# Antibody Fv substitutions against photosystem I assembly protein Ycf3

Target, archaeal photosystem I assembly protein Ycf3: MNNKEKVLLHKGMDKVKRMEFLDALEIFERVLTMNPQIPDAWNNKGVALFRLGRPEEALECYARAQEIEPENLDALRNRAFVLRSLGRMEEALETYDTVLQKGGDAIDLESTAFVLTALGRLEEAINCLLLARDKAPLDRFETEIEQLKGMIEQKRSEADSVPGESSADEENSEGKE

Starting Fv, with VH and VL each numbered sequentially: VH: QVQLVQSGAEVKKPGSSVKVSCKASGGSFKNSSVSWVRQAPGQGLEWMGWIFPEIDLTNYAQKFQGRVIITADESSNTAYMELNSLKSEDTAVYYCAKSDYRNYYPPKGSGYEYKIIWGQGTMVTVSS VL: DIVLTQTPLSLPVSLGDQASISCRSSQSVVQSRGNNALHWYLQKPGQSPKLLIYKISNRASGVPDRFSGSGSGTDFTLKISRVEAEDLGVYFCSQTDSSFPLTFGAGTKLELK

Co-folded model of the target and the binder:
């Protein structure tokens, strides 16, 4: 990346910081016209697109960033977050698994636990939180473990009381949560 | 190496209870869950439940809910399975198995060994 | 609940034969890595089960390379390239949604003809 491309990239990133996403998008498109092999430009274009309510185009940008720089976890993390926001939880989980295979951190494990919880895979979610706690003993992981333990115990108790009832309704927080 | 040593064989009458112990020797239940699995003569393996001792979380198979109690004592590195209201069809070998929760996402690279350890089994015979 | 169906239930072989054992799950449980947490155990007479293959295709420590596992989705296979006398016994597939198995197949007895 030459100095002209670096300056323009940082100008676009400054627009993102200021929440000026249309301006940022135009700048990143200019950068990528000059050099389509800049992973940070693709990644930040995706961020701008997501904030502009264009999540499918954002996913395409993250895919291009990941192709150029396969070891860059930020594009995968951004992809997983967009997929979560779209309710595409299985795809988000696959994306986080790729992050963890490449050397993810405690926050990635916590994010994985969130997705597993949404999928009703509560015991796997606890495993991820225990692993997160081992990597970084943050107080919130203990709270999250206790909350998830409570969900498992409640789900188990309700399933045993009325055989054959679907437990999926409890995860949807019926009665409006 | 960690070994799981279970209590000895028992002969029980119908309607009674049995409590099988499982002690971790040369290690602990830290970072581990403990499952109880039984095998009736000539039959397959049947999962009964598990415990995560560190967080005191249990889960029981529906078939055994209300009759099985799984506990652990971290200070003695011993897990227990109690089965109540015994019937002749409860005649089986009862196994404990210890698994490290890090098995779920094992670290890449050399040296990691997938950690699951079985006890030797405890024969429980229920007969009048 | 997930049901694991093993076929065959009995597999007679001669020493040196190739053996293949199938395990089918009633529904696809996709692990984050695109694979089920599906495991294979060998139980010899009078012994506790011993882990052979974890997470579909990974050999446990000390397991010979004549054992291989494969599969995806709902269909999984254990292969033994050349059966030896110490391989005789009952093979179980197992699935877990945590660090412990919650479901076992009925078992496949590998035995001499």
């Amino acid at each position: 990346m030459n100095n002209k491309e670096k300056v323009l990239l940082h100008k676009g990133m400054d627009k993102v910081k200021r929440m000026e996403f249309l301006d940022a998008l135009e700048i990143f498109e200019r950068v990528l016209t000059m050099n389509p092999q800049i992973p940070d430009a693709w990644n930040n274009k995706g961020v701008a697109l997501f904030r502009l309510g264009r999540p499918e185009e954002a996913l395409e940008c993250y895919a291009r960033a990941q192709e150029i720089e396969p070891e860059n976890l930020d594009a995968l993390r951004n992809r997983a977050f967009v997929l979560r926001s779209l309710g595409r939880m299985e795809e988000a989980l696959e994306t986080y698994d790729t992050v963890l295979q490449k050397g993810g951190d405690a926050i990635d494990l916590e994010s994985t636990a969130f997705v597993l919880t949404a999928l009703g895979r509560l015991e796997e979610a606890i495993n991820c939180l225990l692993l997160a706690r081992d990597k970084a003993p943050l107080d919130r992981f203990e709270t999250e473990i206790e909350q998830l333990k409570g969900m498992i115990e409640q789900k188990r108790s309700e399933a045993d009381s009325v055989p054959g009832e679907s437990s999926a309704d409890e995860e949807n927080s019926e009665g409006k949560e | 190496q960690v070994q799981l040593v279970q209590s000895g064989a028992e002969v029980k009458k119908p309607g009674s209870s049995v409590k099988v112990s499982c002690k971790a020797s040369g290690g602990s239940f830290k970072n581990s869950s403990v499952s109880w699995v039984r095998q009736a003569p000539g039959q397959g393996l049947e999962w009964m439940g598990w415990i995560f001792p560190e967080i005191d979380l249990t889960n029981y198979a529906q078939k055994f809910q209300g009759r099985v109690i799984i506990t652990a004592d971290e200070s003695s590195n011993t897990a227990y399975m109690e089965l109540n209201s015994l019937k002749s069809e409860d005649t089986a070998v009862y196994y404990c198995a210890k698994s490290d929760y890090r098995n779920y996402y094992p670290p890449k690279g050399s040296g990691y060994e997938y950690k699951i350890i079985w006890g030797q089994g405890t024969m429980v015979t229920v007969s009048s | 609940d997930i049901v694991l169906t093993q076929t065959p239930l009995s597999l007679p072989v001669s020493l040196g034969d190739q053996a293949s054992i199938s395990c089918r799950s009633s529904q696809s449980v996709v692990q984050s890595r695109g694979n089920n947490a599906l495991h294979w155990y060998l139980q010899k007479p009078g012994q506790s089960p011993k882990l052979l293959i974890y997470k579909i295709s990974n050999r446990a420590s000390g397991v010979p390379d004549r054992f291989s596992g494969s599969g995806s989705g709902t269909d999984f296979t254990l292969k033994i390239s050349r059966v030896e006398a110490e391989d005789l016994g009952v093979y179980f597939c197992s699935q877990t949604d945590s660090s412990f198995p919650l479901t076992f197949g009925a078992g496949t007895k590998l035995e001499l003809k």

All structures and effects on binding described here are predicted by computation, and none has been measured in an experiment.

## 1. VL S98T

VL S98T is predicted to leave the stability of the complex about the same. In CDR-L3, Ser98 only grazes target Asn127, while threonine, with its extra methyl group, rests against target Glu124. The new contact brings no evident benefit, and the starting design remains the best so far.

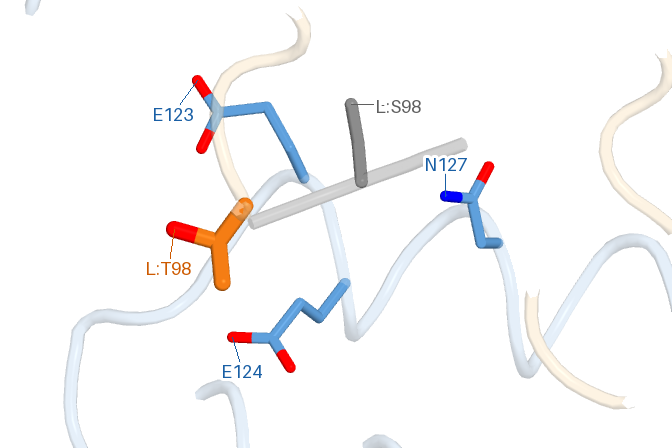
VL S98T, with the old side chain in gray, the new one in orange, and target Glu123, Glu124 and Asn127 in blue. In every panel, a dashed line is a polar contact in that particular model; the discussion ignores those that don't recur across predictions.

## 2. VH F52I

This CDR-H2 substitution is predicted to stabilize the complex. Phe52 makes only a glancing contact with target Asn127, and the smaller, branched isoleucine lightly touches target Ile126, Asn127 and Leu130. Elsewhere, VH Lys30 gains a salt bridge to target Asp134 and VH Tyr101 settles against target Asn127, while VH Tyr104 loses its hydrogen bond to target Glu124.

Since the isoleucine's own contacts are faint, the gain may come from how its neighbors sit once the ring is gone. F52I is carried forward.

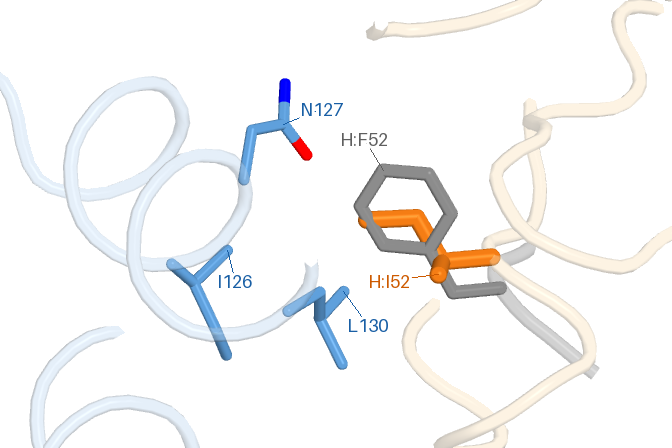
VH F52I beside target Ile126, Asn127 and Leu130.

## 3. VH N59H + VL R33S

Together, VH N59H + VL R33S are predicted to destabilize the complex. In CDR-H2, His59 lies against target Arg156, which the asparagine hardly reaches. In CDR-L1, however, Arg33 loses its packing and salt bridge with target Asp97, and serine finds no lasting partner. The binder shifts, parting VH Trp50 from target Glu123 and VH Tyr105 from target Leu131.

The lost charge pair is a plausible cause, though neither substitution is tested alone. Both are dropped.

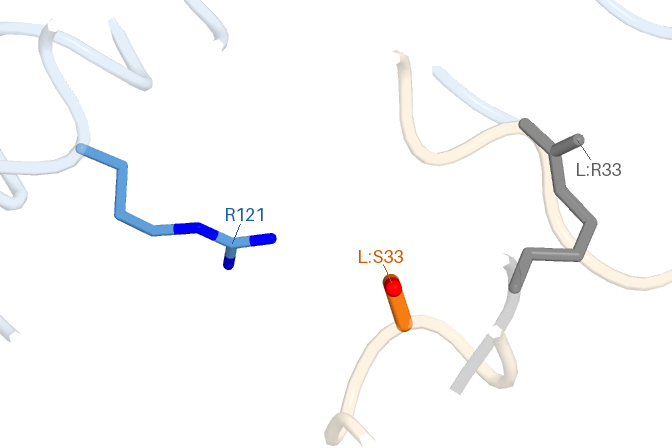
VL R33S with target Arg121, the old binder overlaid on the new pose.

## 4. VH Y101L

A more stable complex is predicted for VH Y101L, in CDR-H3. Tyr101 spreads across target Asn127, Leu130 and Leu131, whereas leucine concentrates on Leu130. VH Asn31 also gains a hydrogen bond to target Asp134.

An aliphatic side chain suits this leucine-rich stretch of helix, and removing the bulky phenol may give Asn31 room to approach the aspartate. This mutant becomes the best design so far.

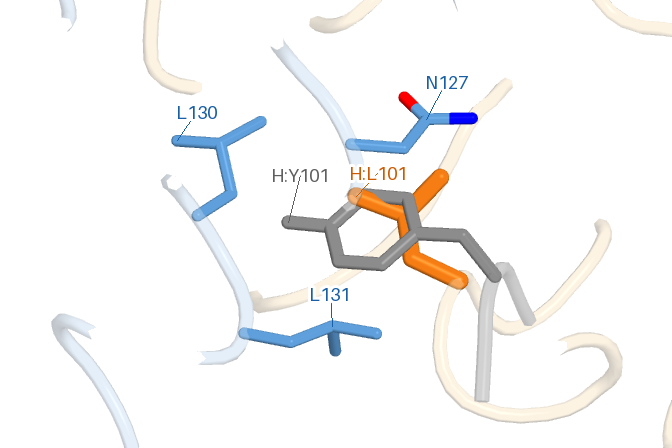
VH Y101L with target Asn127, Leu130 and Leu131.

## 5. VL S98D

VL S98D is predicted neither to stabilize nor to destabilize the complex appreciably. Ser98 skims target Glu123, Glu124 and Asn127. Aspartate makes fuller contact with Glu124, but in doing so brings two negative charges close together. Added packing and repulsion may offset each other, or the position may simply be tolerant, as the threonine mutant suggests. Ser98 stays.

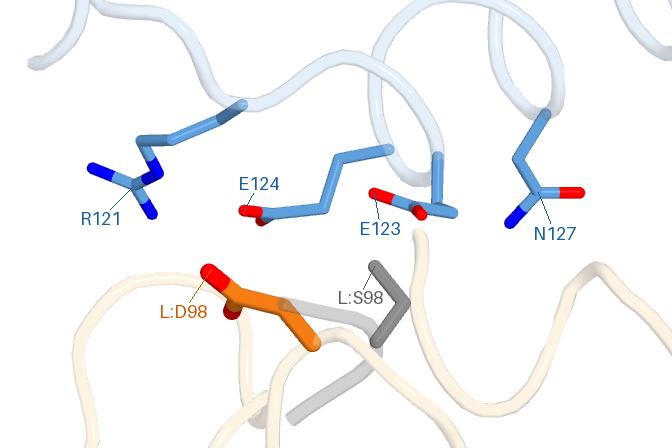
VL S98D among target Arg121, Glu123, Glu124 and Asn127.

## 6. VH I52T

The prediction for VH I52T is a destabilized complex. In the best design so far, Ile52 sits against target Leu130. Threonine scarcely reaches that residue, and the binder moves, bringing VH Asn31 onto target Leu131.

Threonine keeps the branched shape but is shorter and polar. Taken with the result for phenylalanine, this suggests that the position favors a medium-sized aliphatic side chain. Ile52 is retained.

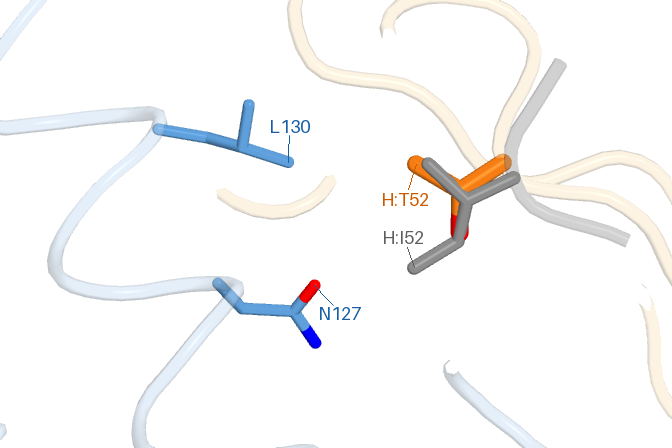
VH I52T next to target Asn127 and Leu130.

## 7. VH Y104F

Predicted stability is essentially unchanged by VH Y104F. Tyr104, in CDR-H3, has only marginal contact with target Asn127, while phenylalanine leans on both target Glu124 and Asn127. The tyrosine's hydrogen bond to Glu124 has already disappeared with F52I, which may explain why the hydroxyl is dispensable. The substitution is not adopted.

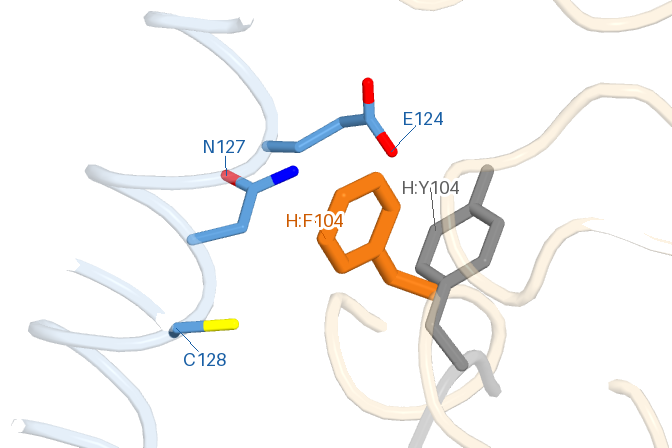
VH Y104F alongside target Glu124, Asn127 and Cys128.

## 8. VH W50K + VH I55N

The double mutant VH W50K + VH I55N is predicted to destabilize the complex severely. Both positions lie in CDR-H2. Trp50 rests against target Glu123, and Ile55 covers target Ile126 and Leu130 while making a backbone hydrogen bond with target Lys149. Neither Lys50 nor Asn55 holds a persistent contact, and the binder adopts a different pose.

Lysine might seem a natural partner for Glu123, but no such pair forms. The likely problem is the loss of hydrophobic surface from this loop, although the share of each substitution is unknown. Neither is kept.

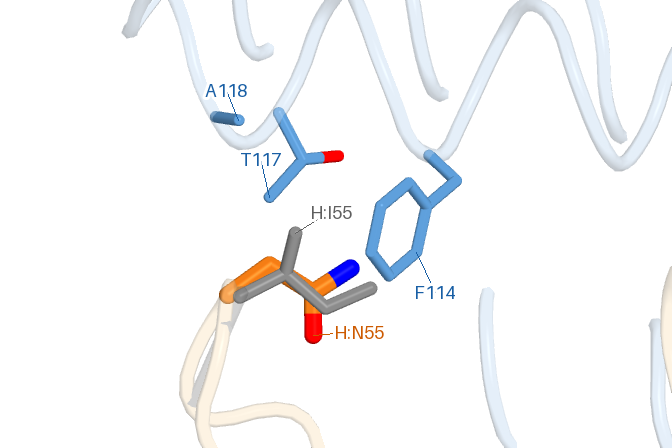
VH I55N with target Phe114, Thr117 and Ala118, the old binder superimposed on the new pose.

## 9. VL S98H + VL S99K

In CDR-L3, VL S98H + VL S99K are predicted to stabilize the complex. Both serines only brush target Glu123 and Glu124, with Ser98 also near target Asn127. After a shift in pose, His98 lies against Glu124 and Lys99 against Glu123.

Longer side chains can reach this acidic pair, and the lysine's positive charge probably complements it even without a defined salt bridge. The gain belongs to the two substitutions jointly, and both enter the best design so far.

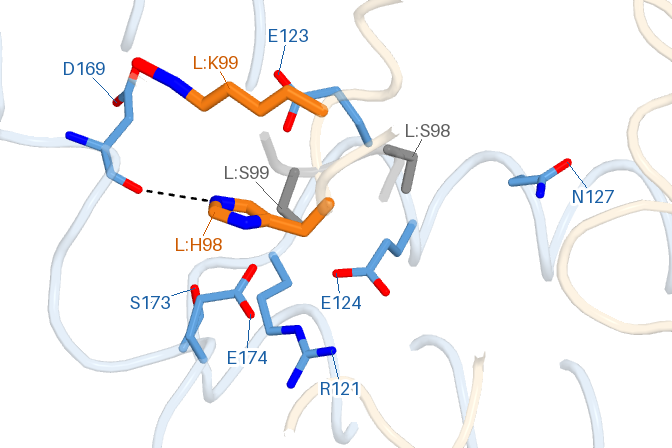
VL S98H + VL S99K with nearby target residues, including Arg121, Glu123, Glu124 and Asn127.

## 10. VH Y104W + VH G111N

Destabilization is predicted for VH Y104W + VH G111N, both in CDR-H3. Trp104 touches target Asn127 as faintly as tyrosine does, and position 111 has no sustained target contact as either glycine or asparagine. The losses appear elsewhere as the binder shifts: VH Ile52 leaves target Leu130, VH Leu57 leaves target Ile126, and VL Lys99 leaves target Glu123.

A larger ring or the loss of a flexible glycine could reshape the loop, but this mutant cannot distinguish the two. It is set aside.

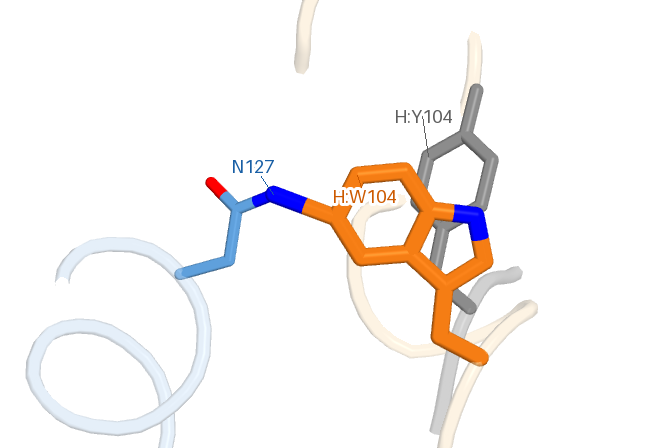
VH Y104W near target Asn127.

## 11. VL K99T

VL K99T is predicted to destabilize the complex. Lys99 contacts target Glu123, whereas threonine contacts target Glu124. The pose shifts, and neighboring VL Phe100 loses its packing against both glutamates.

This single substitution shows that position 99 matters in its own right. A long, positive side chain may hold the loop where Phe100 can also engage the target. Lys99 stays in the best design so far.

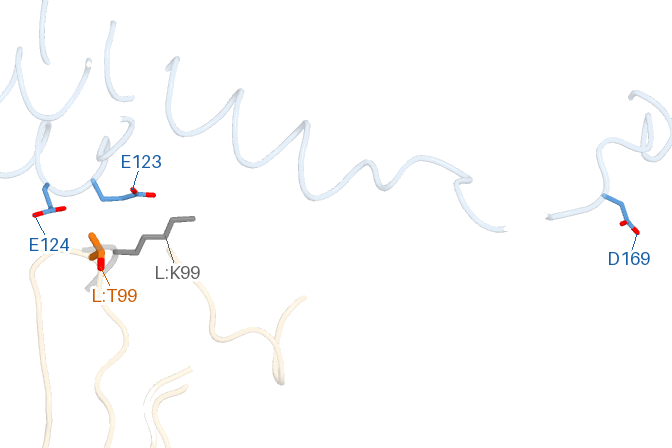
VL K99T with target Glu123, Glu124 and Asp169.

## 12. VH I116V + VL P101T

Combining VH I116V + VL P101T is predicted to stabilize the complex. Neither position, in CDR-H3 and CDR-L3 respectively, keeps up a contact with the target before or after. The binder nevertheless shifts. VL His98 gains a hydrogen bond to target Glu124, and VL Arg33 exchanges its salt bridge with target Asp97 for a backbone hydrogen bond.

Direct contacts at the substituted positions do not explain the result. Trimming a side chain or releasing a proline's backbone constraint may let the loops settle differently. Both substitutions are carried forward, with neither credited alone.

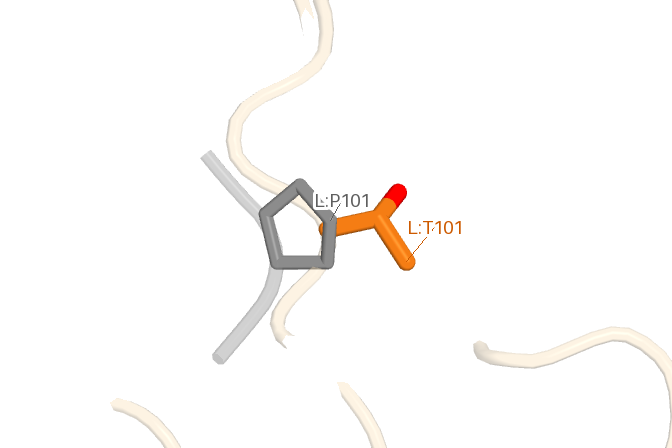
VL P101T, with no target residue close enough to be shown.

## 13. VL S32G

With VL S32G, the complex is predicted to be about as stable as before. Ser32, in CDR-L1, lies just within reach of target Arg121 and Glu124, and glycine gives up those faint contacts. VL Asn35 now meets target Glu124, but VL Arg33 loses both its packing and its backbone hydrogen bond with target Asp97. The changes appear to balance, and Ser32 is kept.

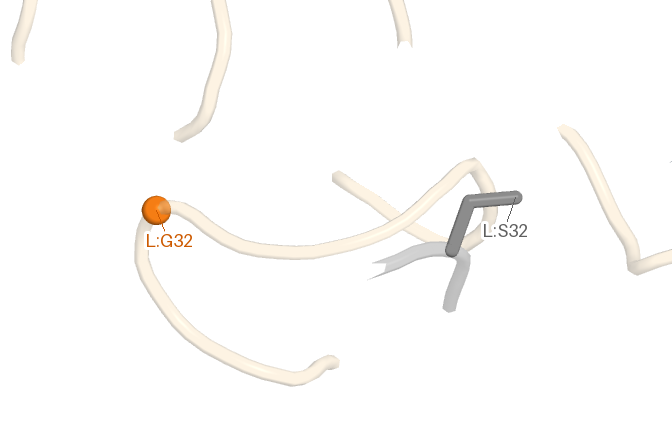
VL S32G, with the old binder overlaid on the new pose and no target residue near enough to draw.

## 14. VH K30N + VL K99L

The pair VH K30N + VL K99L is predicted to destabilize the complex. In CDR-H1, Lys30 forms a salt bridge with target Asp134, while asparagine makes no consistent contact. VL Leu99 still rests on target Glu123, as lysine does, but carries no charge. The pose shifts, and VL His98 loses its hydrogen bond to target Glu124.

Each substitution removes a positive charge beside an acidic target residue, so poorer charge complementarity is a reasonable inference, though the effects cannot be separated. Both lysines are retained.

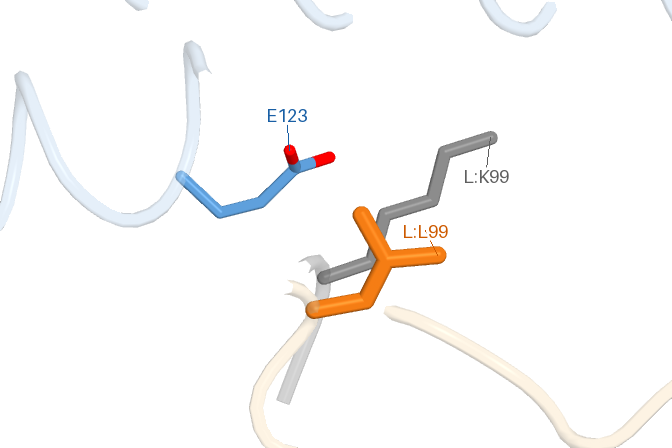
VL K99L beside target Glu123.

## The final design

The best design overall is mutant 12, which carries VH F52I + Y101L + I116V and VL S98H + S99K + P101T. It is predicted to form a far more stable complex than the starting Fv, and its interface is modelled with confidence.

Final Fv: VH: QVQLVQSGAEVKKPGSSVKVSCKASGGSFKNSSVSWVRQAPGQGLEWMGWIIPEIDLTNYAQKFQGRVIITADESSNTAYMELNSLKSEDTAVYYCAKSDLRNYYPPKGSGYEYKVIWGQGTMVTVSS VL: DIVLTQTPLSLPVSLGDQASISCRSSQSVVQSRGNNALHWYLQKPGQSPKLLIYKISNRASGVPDRFSGSGSGTDFTLKISRVEAEDLGVYFCSQTDHKFTLTFGAGTKLELK

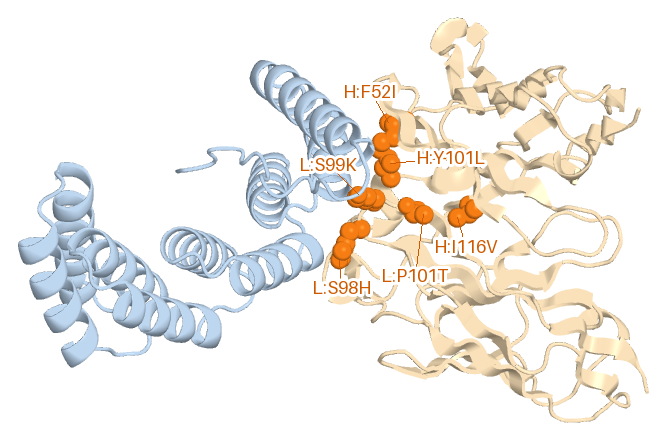
The whole final complex, with the target in pale blue, the binder in pale orange, and side chains that differ from the start as orange spheres.

## What the predictions favor against Ycf3

The predictions favor hydrophobic coverage of the target helix bearing Ile126, Leu130 and Leu131. VH Ile52, Ile55, Leu57 and Leu101 supply it, with VH Arg102 also against Leu131 and VH Tyr105 extending to target Leu100 and Cys128. At VH 52 and 101, medium-sized aliphatic side chains fare better than the original aromatic rings.

Around this patch, acidic target residues are best met by basic or hydrogen-bonding partners: VH Lys30 and Asn31 at Asp134, VL Arg33 at Asp97, and VL His98 and Lys99 at Glu124 and Glu123. The rings of VH Trp50 and VL Phe100 add packing at target Glu123, and VH Glu54 pairs with target Arg133. Away from direct contact, VH Val116 and VL Thr101 are favored as a pair.

VH 104 accepts tyrosine or phenylalanine, and exchanges among serine, threonine and aspartate at VL 98 make little predicted difference. The predictions disfavor threonine at VH 52 or VL 99. On the less direct evidence of double mutants, they also disfavor removing the basic residues around the patch, enlarging VH 104 and 111 together, and above all replacing both VH Trp50 and Ile55 with charged or polar side chains.